The target was UPF0235 protein HA254_00105, from Archaea.

Target sequence: MVIDSQNAELDLEIIANSREFGIAGFNPWTNALRVKVKAKPLKGEANREILNGLAEIFGRKTEIIRGEKNRKKRILVKGISWPELKKLIQAIQKT

Starting nanobody, numbered sequentially along the chain: QVQLVESGGGLVQPGRSLRLSCAASGYDIEYAPMAWYRQAPGKQRELVASIKRDGSTNYADSVKGRFTISRDNGKNTVYLQMNSLKPEDTAVYYCNVRAINYWGQGTQVTVSS

A model of the two together, with the target as the first chain:
């Protein structure tokens, strides 16, 4: 069995107009990641900040696939399975 | 799983050069700033060099003009070229992904006459 090109979908809850970009928490019941962004909730700046910032954290390309203009979004994280992504998120929060 | 493996350290005489490598797996370095730190016995770990996603670099004053950080995103590898080595450069050198606070195991550099 070869696992090489899986992608994962991840739900986000965005906290706009924050002092810094970062992960604010993870809900293990809903599997939603709370993300702080510096950008205001208007304009596409928040989406760009989210995609660039999460790509930096995950080391994977990210794309918004649902909720482009909504504080609740879904993204695609390329090149990683959901179980692996969940482990990565949990590791980041513990350190 | 993220791994960073440093290599290229060794024992060299003052004035010589070494090239350190940091090979990453489980993480694409093209998306993140990368850094080299060093820690000498009895001292705190200190930043040596960093390289941002856009390629801009920053260096500790003690190594400016002698060390060069670079990366090859195709090989998923970060380098530290160390020229004109001094005994004061003796330390364990660590590769770091700042965004996730992840560190390699380090490679020893010893500069001794």
């Amino acid at each position: 069995m070869v696992i090489d090109s899986q992608n994962a979908e991840l739900d986000l809850e965005i906290i706009a107009n924050s002092r810094e970009f970062g992960i604010a928490g993870f809900n293990p019941w809903t599997n939603a990641l709370r993300v702080k962004v510096k950008a205001k909730p208007l304009k596409g700046e928040a989406n760009r900040e989210i995609l660039n910032g999460l790509a930096e954290i995950f080391g994977r390309k990210t794309e918004i696939i649902r909720g482009e203009k909504n504080r609740k979004k879904r993204i695609l994280v390329k090149g990683i399975s959901w179980p692996e992504l969940k482990k990565l998120i949990q590791a980041i929060q513990k350190t | 799983q993220v791994q960073l493996v440093e290599s290229g350290g060794g024992l060299v005489q003052p004035g010589r050069s070494l090239r350190l490598s940091c090979a990453a797996s489980g993480y694409d370095i093209e998306y993140a700033p990368m850094a080299w730190y060093r820690q000498a016995p009895g001292k705190q770990r200190e930043l040596v060099a960093s390289i941002k996603r856009d390629g801009s670099t920053n260096y500790a004053d003690s190594v400016k003009g002698r060390f060069t950080i670079s990366r090859d995103n195709g090989k998923n590898t970060v380098y530290l070229q160390m020229n004109s080595l001094k005994p004061e450069d003796t330390a364990v050198y660590y590769c770091n992904v700042r965004a996730i606070n992840y560190w390699g195991q380090g490679t020893q550099v010893t500069v001794s006459s």

None of these binders was made or assayed, so every structure and binding effect is a prediction.

## Step 1: Positions 26 and 33

As a result of substituting Gly26 to His and Pro33 to Thr, both in the binder's CDR1, predicted affinity was gained. His26 kept the backbone hydrogen bond to target Arg60, while Thr33 only grazed target Glu56, against which the proline had rested. The binder's framework residue Asn76 also came to lie against target Met1. Neither substitution could be credited separately, and both entered the working design.

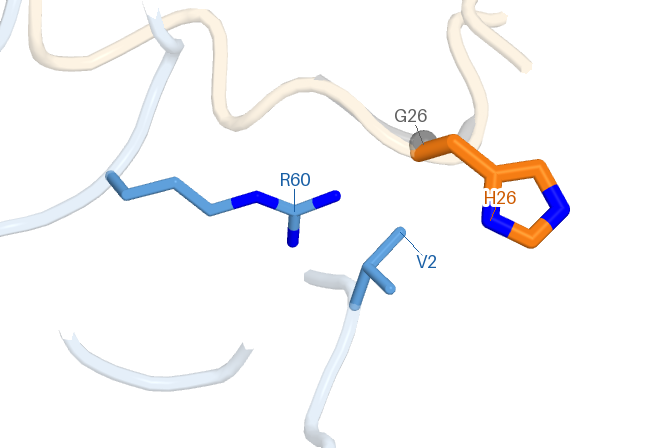
Gly26 to His near target Val2 and Arg60, with the old residue in gray, the new one in orange and the target's residues in blue. Here and below, any dashes link polar atoms that lie close in one sampled model; only those that persist from model to model count as bonds in the text.

## Step 2: Positions 26 and 100

In the computational screen, His26 to Met together with Ile100 to Val was predicted to leave binding about the same. Met26 lost the backbone hydrogen bond to target Arg60, but the binder's Thr33 gained one to target Glu56, perhaps in compensation. In CDR3, the shorter valine met target Ile57 as isoleucine had. The working design was unchanged.

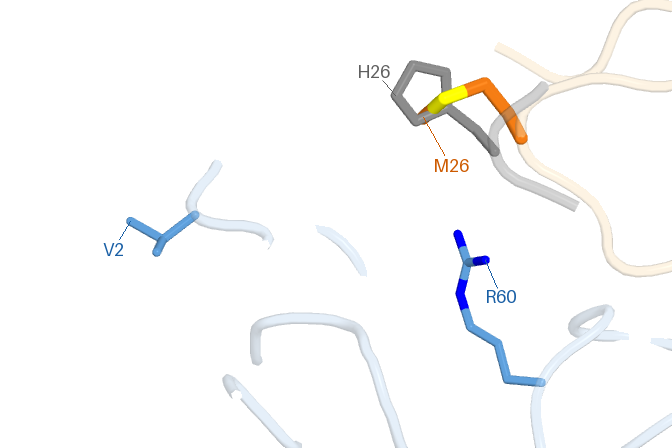
His26 to Met, with target Val2 and Arg60.

## Step 3: Positions 28 and 33

Between the working design and the variant with Asp28 to Gly and Thr33 to Glu, neither was clearly the better predicted binder. Position 28 bonded to target Gly59 from backbone to backbone, which glycine could do as well as aspartate. Glu33, like threonine, only brushed target Glu56. Neither substitution was kept.

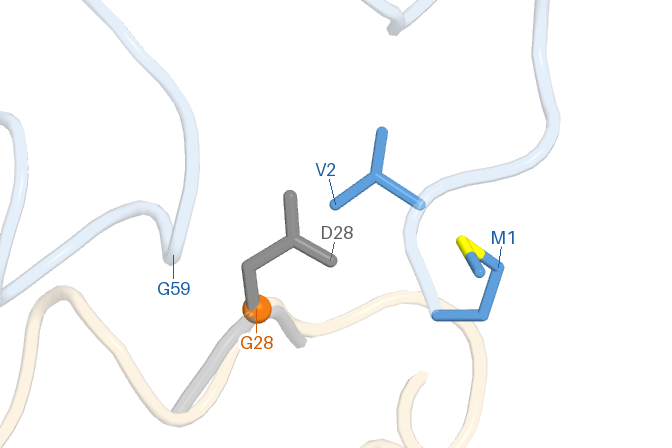
Asp28 to Gly, with target Met1, Val2 and Gly59.

## Step 4: Positions 31 and 99

The binder bearing Tyr31 to Lys and Ala99 to Val fell far below the working design in predicted binding, and could not be placed reliably on the target. Tyr31 had covered target Ala55, Gly59, Arg60 and Lys61, where a helix runs into a loop, and Ala99 had rested on target Glu56. Lysine may have been repelled by the basic residues, or valine may have crowded the glutamate. The pair was discarded.

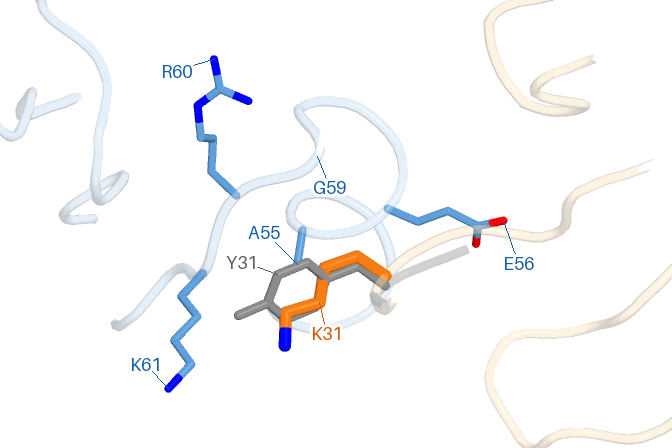
Tyr31 to Lys, with target Ala55, Glu56, Gly59, Arg60 and Lys61.

## Step 5: Positions 26 and 32

With His26 to Glu and Ala32 to Lys, much of the predicted affinity was lost. His26 had bonded through its backbone to target Arg60, and Ala32 had just reached target Glu56. Each new charge was opposite to that of its target neighbor, yet no dependable complex emerged. Lysine may have been too large for the alanine's place, although the glutamate could also have contributed. Both were rejected.

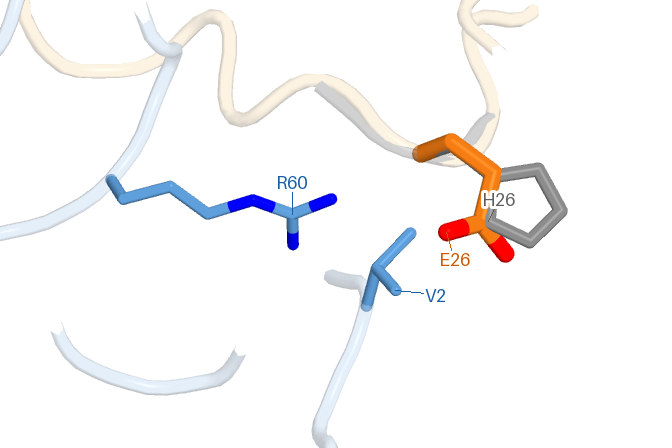
His26 to Glu, overlaid on the working design's pose, with target Val2 and Arg60.

## Step 6: Positions 28 and 31

Asp28 to Ser combined with Tyr31 to Thr was predicted to weaken binding greatly. Ser28 preserved the backbone bond to target Gly59. Thr31 hydrogen-bonded to the backbone of target Ala55 and still lay against Ala55 and Arg60, but no longer covered Gly59 or Lys61. The binder's Asn76 also left target Met1.

There were gains as well: the binder's Glu30 formed a salt bridge with target Lys61, and its Ala32 and Thr33 engaged target Glu56. These apparently could not make up for the smaller surface buried at position 31, though the pairing left that uncertain. The working design stood.

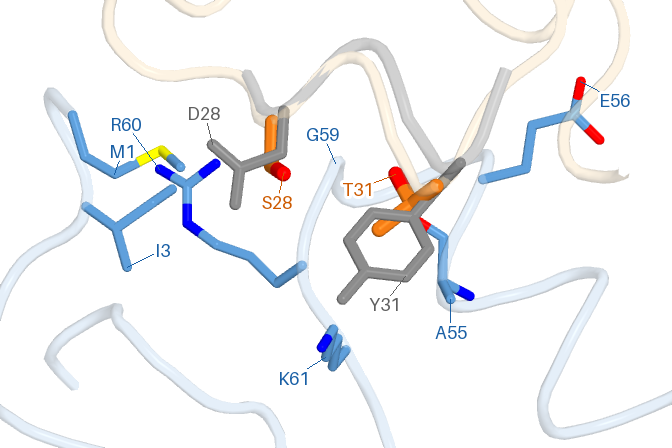
Tyr31 to Thr and Asp28 to Ser, with target residues including Ala55, Gly59, Arg60 and Lys61.

## Step 7: Position 98

Of the working design and the Arg98 to Lys variant, neither was predicted to bind appreciably better. This CDR3 arginine had only skimmed target Glu56, and lysine made no lasting contact. The binder's Asn76 again parted from target Met1, which suggested that both contacts were dispensable. Arg98 was retained.

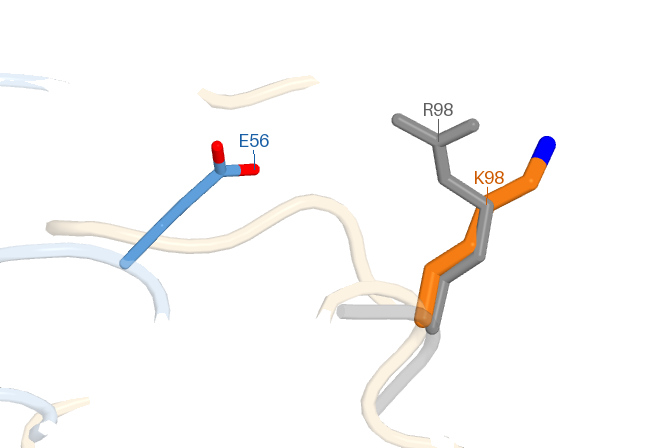
Arg98 to Lys, with target Glu56.

## Step 8: Positions 27 and 100

The binder bearing Tyr27 to Asn and Ile100 to Trp was predicted to underperform the working design by a wide margin, with no well-defined binding mode. Tyr27 had hydrogen-bonded to the backbone of target Glu56 while lying against Phe58 and Gly59, and asparagine lacked both its reach and its ring. Tryptophan may also have been too bulky where isoleucine had met target Ile57. Neither was carried forward.

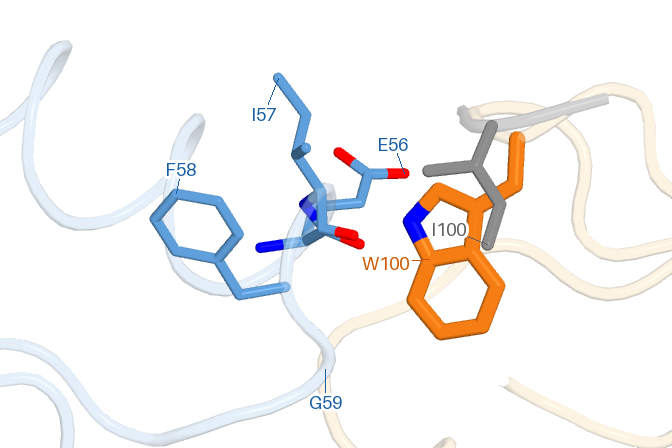
Ile100 to Trp, overlaid on the working design's pose, with target Glu56, Ile57, Phe58 and Gly59.

## Step 9: Position 32

As a result of Ala32 to His, predicted affinity fell sharply, and the binder's position on the target became uncertain. Alanine had made only a glancing contact with target Glu56, so there had been little to lose. More probably the ring did not fit, echoing the result with lysine here. The working design kept Ala32.

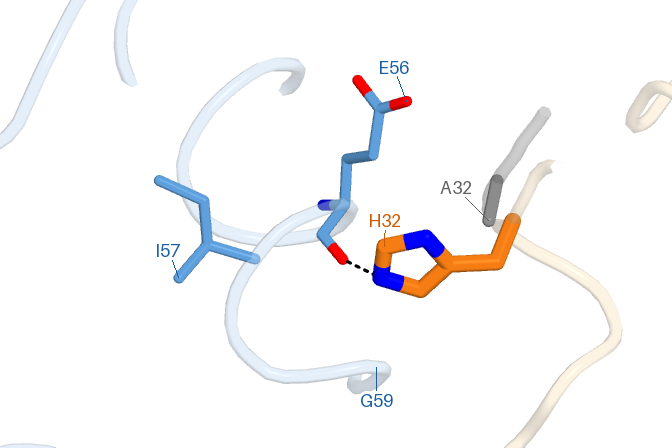
Ala32 to His, with target Glu56, Ile57 and Gly59.

## Step 10: Positions 28 and 31

In the screen, Asp28 to Leu with Tyr31 to Leu was predicted to strengthen binding. Leu28 kept the backbone bond to target Gly59 and added side-chain contact with Met1 and Lys61. Leu31 covered target Ala55, Gly59, Arg60 and Lys61, just as tyrosine had. Lysine and arginine carry their charges on hydrocarbon stems, which may explain why leucine suited this basic patch.

Elsewhere in the binder, Glu30 formed a salt bridge with target Lys61, Ala32 settled against target Glu56, and Arg53 in CDR2 hydrogen-bonded to target Asn52, although Tyr27 lost contact with target Phe58. The two leucines, whose effects could not be separated, joined the working design.

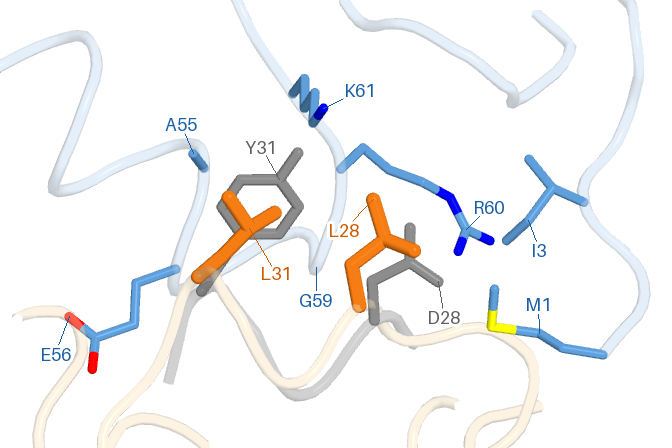
Tyr31 to Leu and Asp28 to Leu, with target residues including Met1, Ala55, Gly59, Arg60 and Lys61.

## Step 11: Position 102

When the Tyr102 to His variant was compared with the working design, the predictions favored neither. Both residues at this CDR3 position lacked any persistent contact with the target, so the exchange presumably had little to act on. Tyr102 stayed.

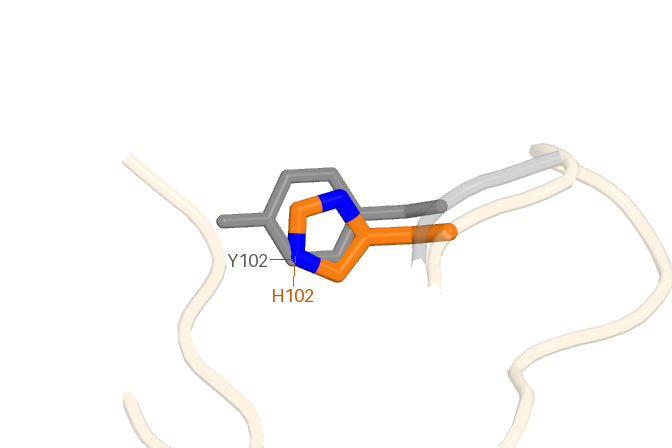
Tyr102 to His, with no target residue near enough to be drawn.

## Step 12: Position 32

The binder bearing Ala32 to Gly outperformed the working design in predicted binding. Removing the methyl group reduced the contact with target Glu56 to a light touch, but the binder's Tyr27 regained its contact with target Phe58. Extra room or backbone freedom may have let CDR1 seat more closely, consistent with the poor results for histidine and lysine here. Gly32 became part of the working design.

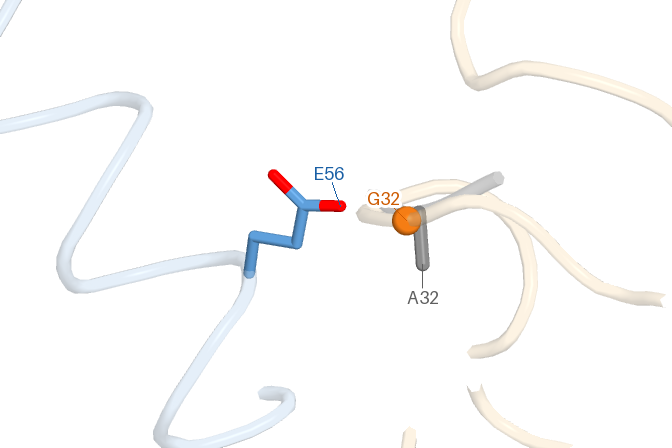
Ala32 to Gly, with target Glu56.

## Step 13: Position 27

Upon substitution of Tyr27 to Val, a large share of predicted affinity was lost, and no reliable complex was obtained. The tyrosine had lain across target Glu56, Phe58 and Gly59 and hydrogen-bonded to the Glu56 backbone. Valine was hydrophobic too, but it was much shorter and had no hydroxyl group, so it probably could fill neither role. Tyr27 was kept.

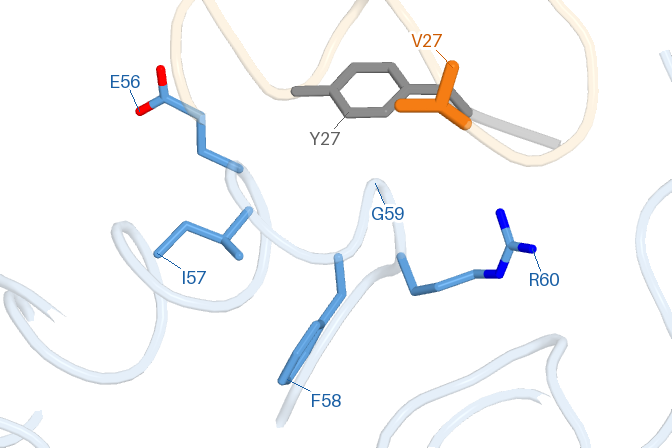
Tyr27 to Val, with target Glu56 through Arg60.

## Step 14: Positions 28 and 31

Leu28 to Pro together with Leu31 to Glu was predicted to weaken binding severely, leaving the binder without a settled orientation. Proline has no amide hydrogen and restricts the backbone, so it may have disrupted the bond from position 28 to target Gly59. Glutamate, although complementary to target Arg60 and Lys61, put a charge where leucine had also covered Ala55 and Gly59. Either could have been responsible, and both leucines remained.

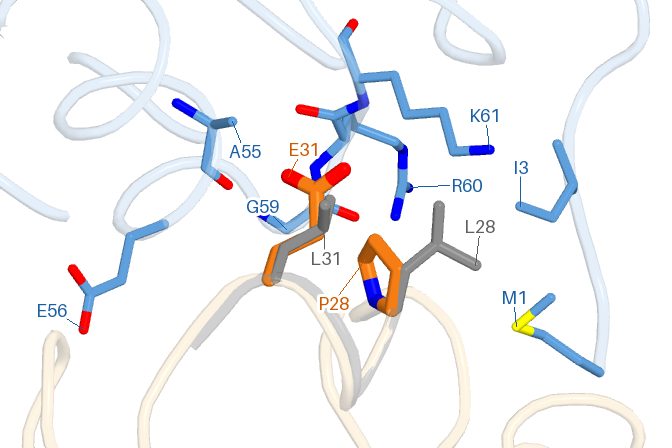
Leu31 to Glu and Leu28 to Pro, overlaid on the working design's pose, with target residues including Ala55, Gly59, Arg60 and Lys61.

## Step 15: Positions 27 and 31

Of the working design and the variant with Tyr27 to His and Leu31 to Gln, the working design was by far the better predicted binder. The variant had no trustworthy fit to the target. It had a smaller ring where tyrosine had met target Glu56, Phe58 and Gly59, and a polar amide where leucine had covered target Ala55 and the adjoining loop. The blame could not be divided, and the pair was set aside.

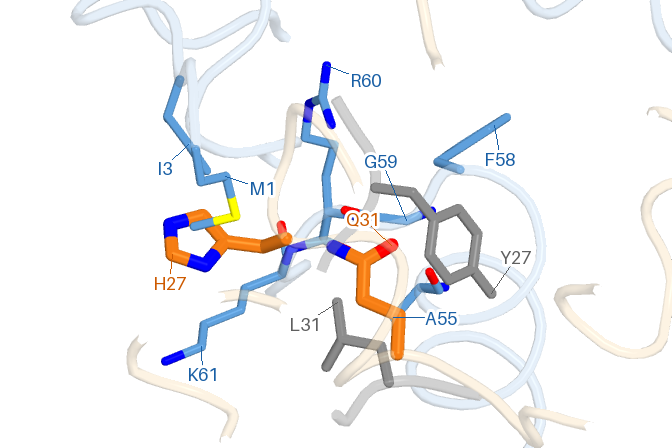
Leu31 to Gln and Tyr27 to His, overlaid on the working design's pose, with target residues including Ala55, Phe58, Gly59 and Lys61.

## Step 16: Position 27

The binder bearing Tyr27 to His alone was predicted to perform far worse than the working design, and its placement was unresolved. This substitution was thus sufficient for a large loss, which left the effect of Gln31 in the previous step unknown. Histidine is aromatic and can form hydrogen bonds, but it was probably too short to reach the backbone of target Glu56 and cover Phe58 as tyrosine had. Tyr27 was again retained.

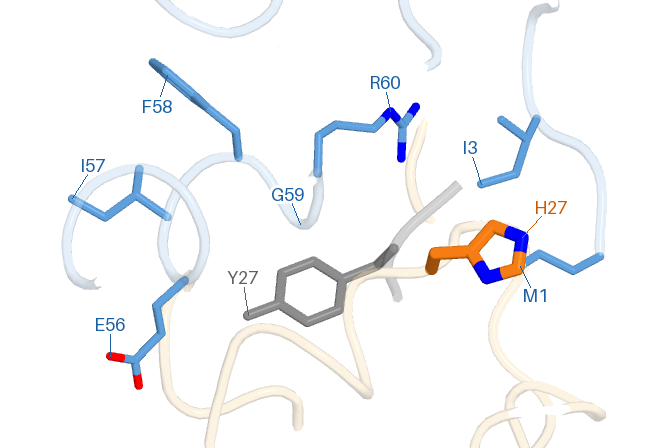
Tyr27 to His, overlaid on the working design's pose, with target residues including Glu56, Phe58 and Gly59.

## Step 17: Position 33

As a result of Thr33 to Val, predicted affinity dropped steeply, and no convincing complex was found. The contacts did not explain this, because threonine had only grazed target Glu56 and valine is nearly the same shape. Proline and glutamate had also been accommodated here in earlier designs, so a simple need for a hydroxyl group was unlikely. Thr33 stayed.

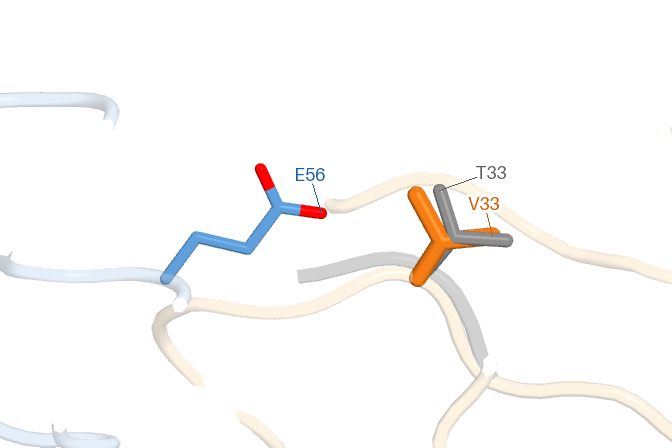
Thr33 to Val, overlaid on the working design's pose, with target Glu56.

## Step 18: Position 31

In the screen, Leu31 to Ser was predicted to weaken binding. Serine still met target Gly59 but gave up Ala55, Arg60 and Lys61. The binder's Leu28 shifted its packing from target Lys61 to Gly59, its Glu30 lost the salt bridge to Lys61, and its Arg53 lost a hydrogen bond to the backbone of target Asn52. A sizable side chain at position 31 therefore seemed to support the surrounding contacts as well as its own. Leu31 was kept.

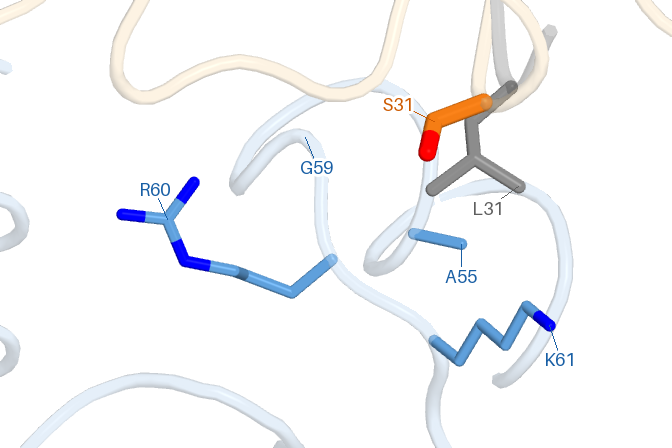
Leu31 to Ser, with target Ala55, Gly59, Arg60 and Lys61.

## What the predictions favored

The best design was the one reached in step 12, carrying Gly26 to His, Asp28 to Leu, Tyr31 to Leu, Ala32 to Gly and Pro33 to Thr. It was predicted to bind far better than the starting nanobody, although its interface was modelled with only moderate confidence.

Its sequence was: QVQLVESGGGLVQPGRSLRLSCAASHYLIELGTMAWYRQAPGKQRELVASIKRDGSTNYADSVKGRFTISRDNGKNTVYLQMNSLKPEDTAVYYCNVRAINYWGQGTQVTVSS

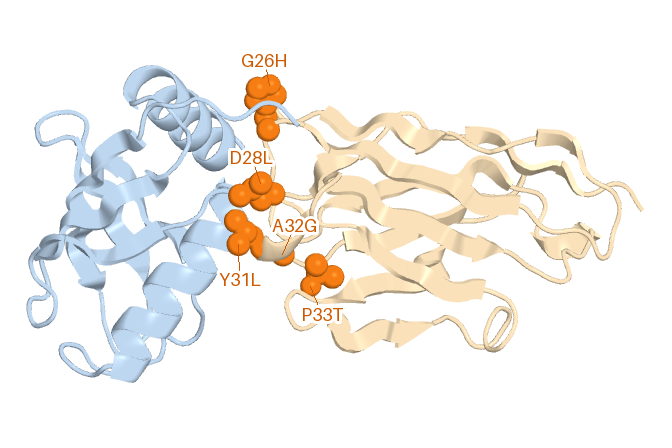
The whole complex, with the target in pale blue, the binder in pale orange and the side chains that differ from the start as orange spheres.

The predictions favored a binder whose CDR1 lay closely along the end of the target's helix and the loop from Gly59 to Lys61. Position 27 called for tyrosine, which combined a broad ring with a hydrogen bond to the backbone of target Glu56. Position 31 suited a sizable, largely nonpolar side chain, leucine or tyrosine, over target Ala55, Gly59, Arg60 and Lys61. Position 28 supplied a backbone bond to target Gly59, with leucine adding contact with Lys61, and position 32 did best with glycine.

Around this core, the binder's His26 bonded to target Val2 and Arg60, Glu30 paired with target Lys61, and Arg53 bonded to target Asn52. In CDR3, Ala99 rested on target Glu56, and isoleucine or valine at position 100 met target Ile57.

The predictions argued against shorter replacements for the binder's Tyr27, small polar residues at 31, bulk at 32 and, for unexplained reasons, valine at 33. Proline at 28 and charges at 31 were also suspect, though they were tried only alongside other substitutions.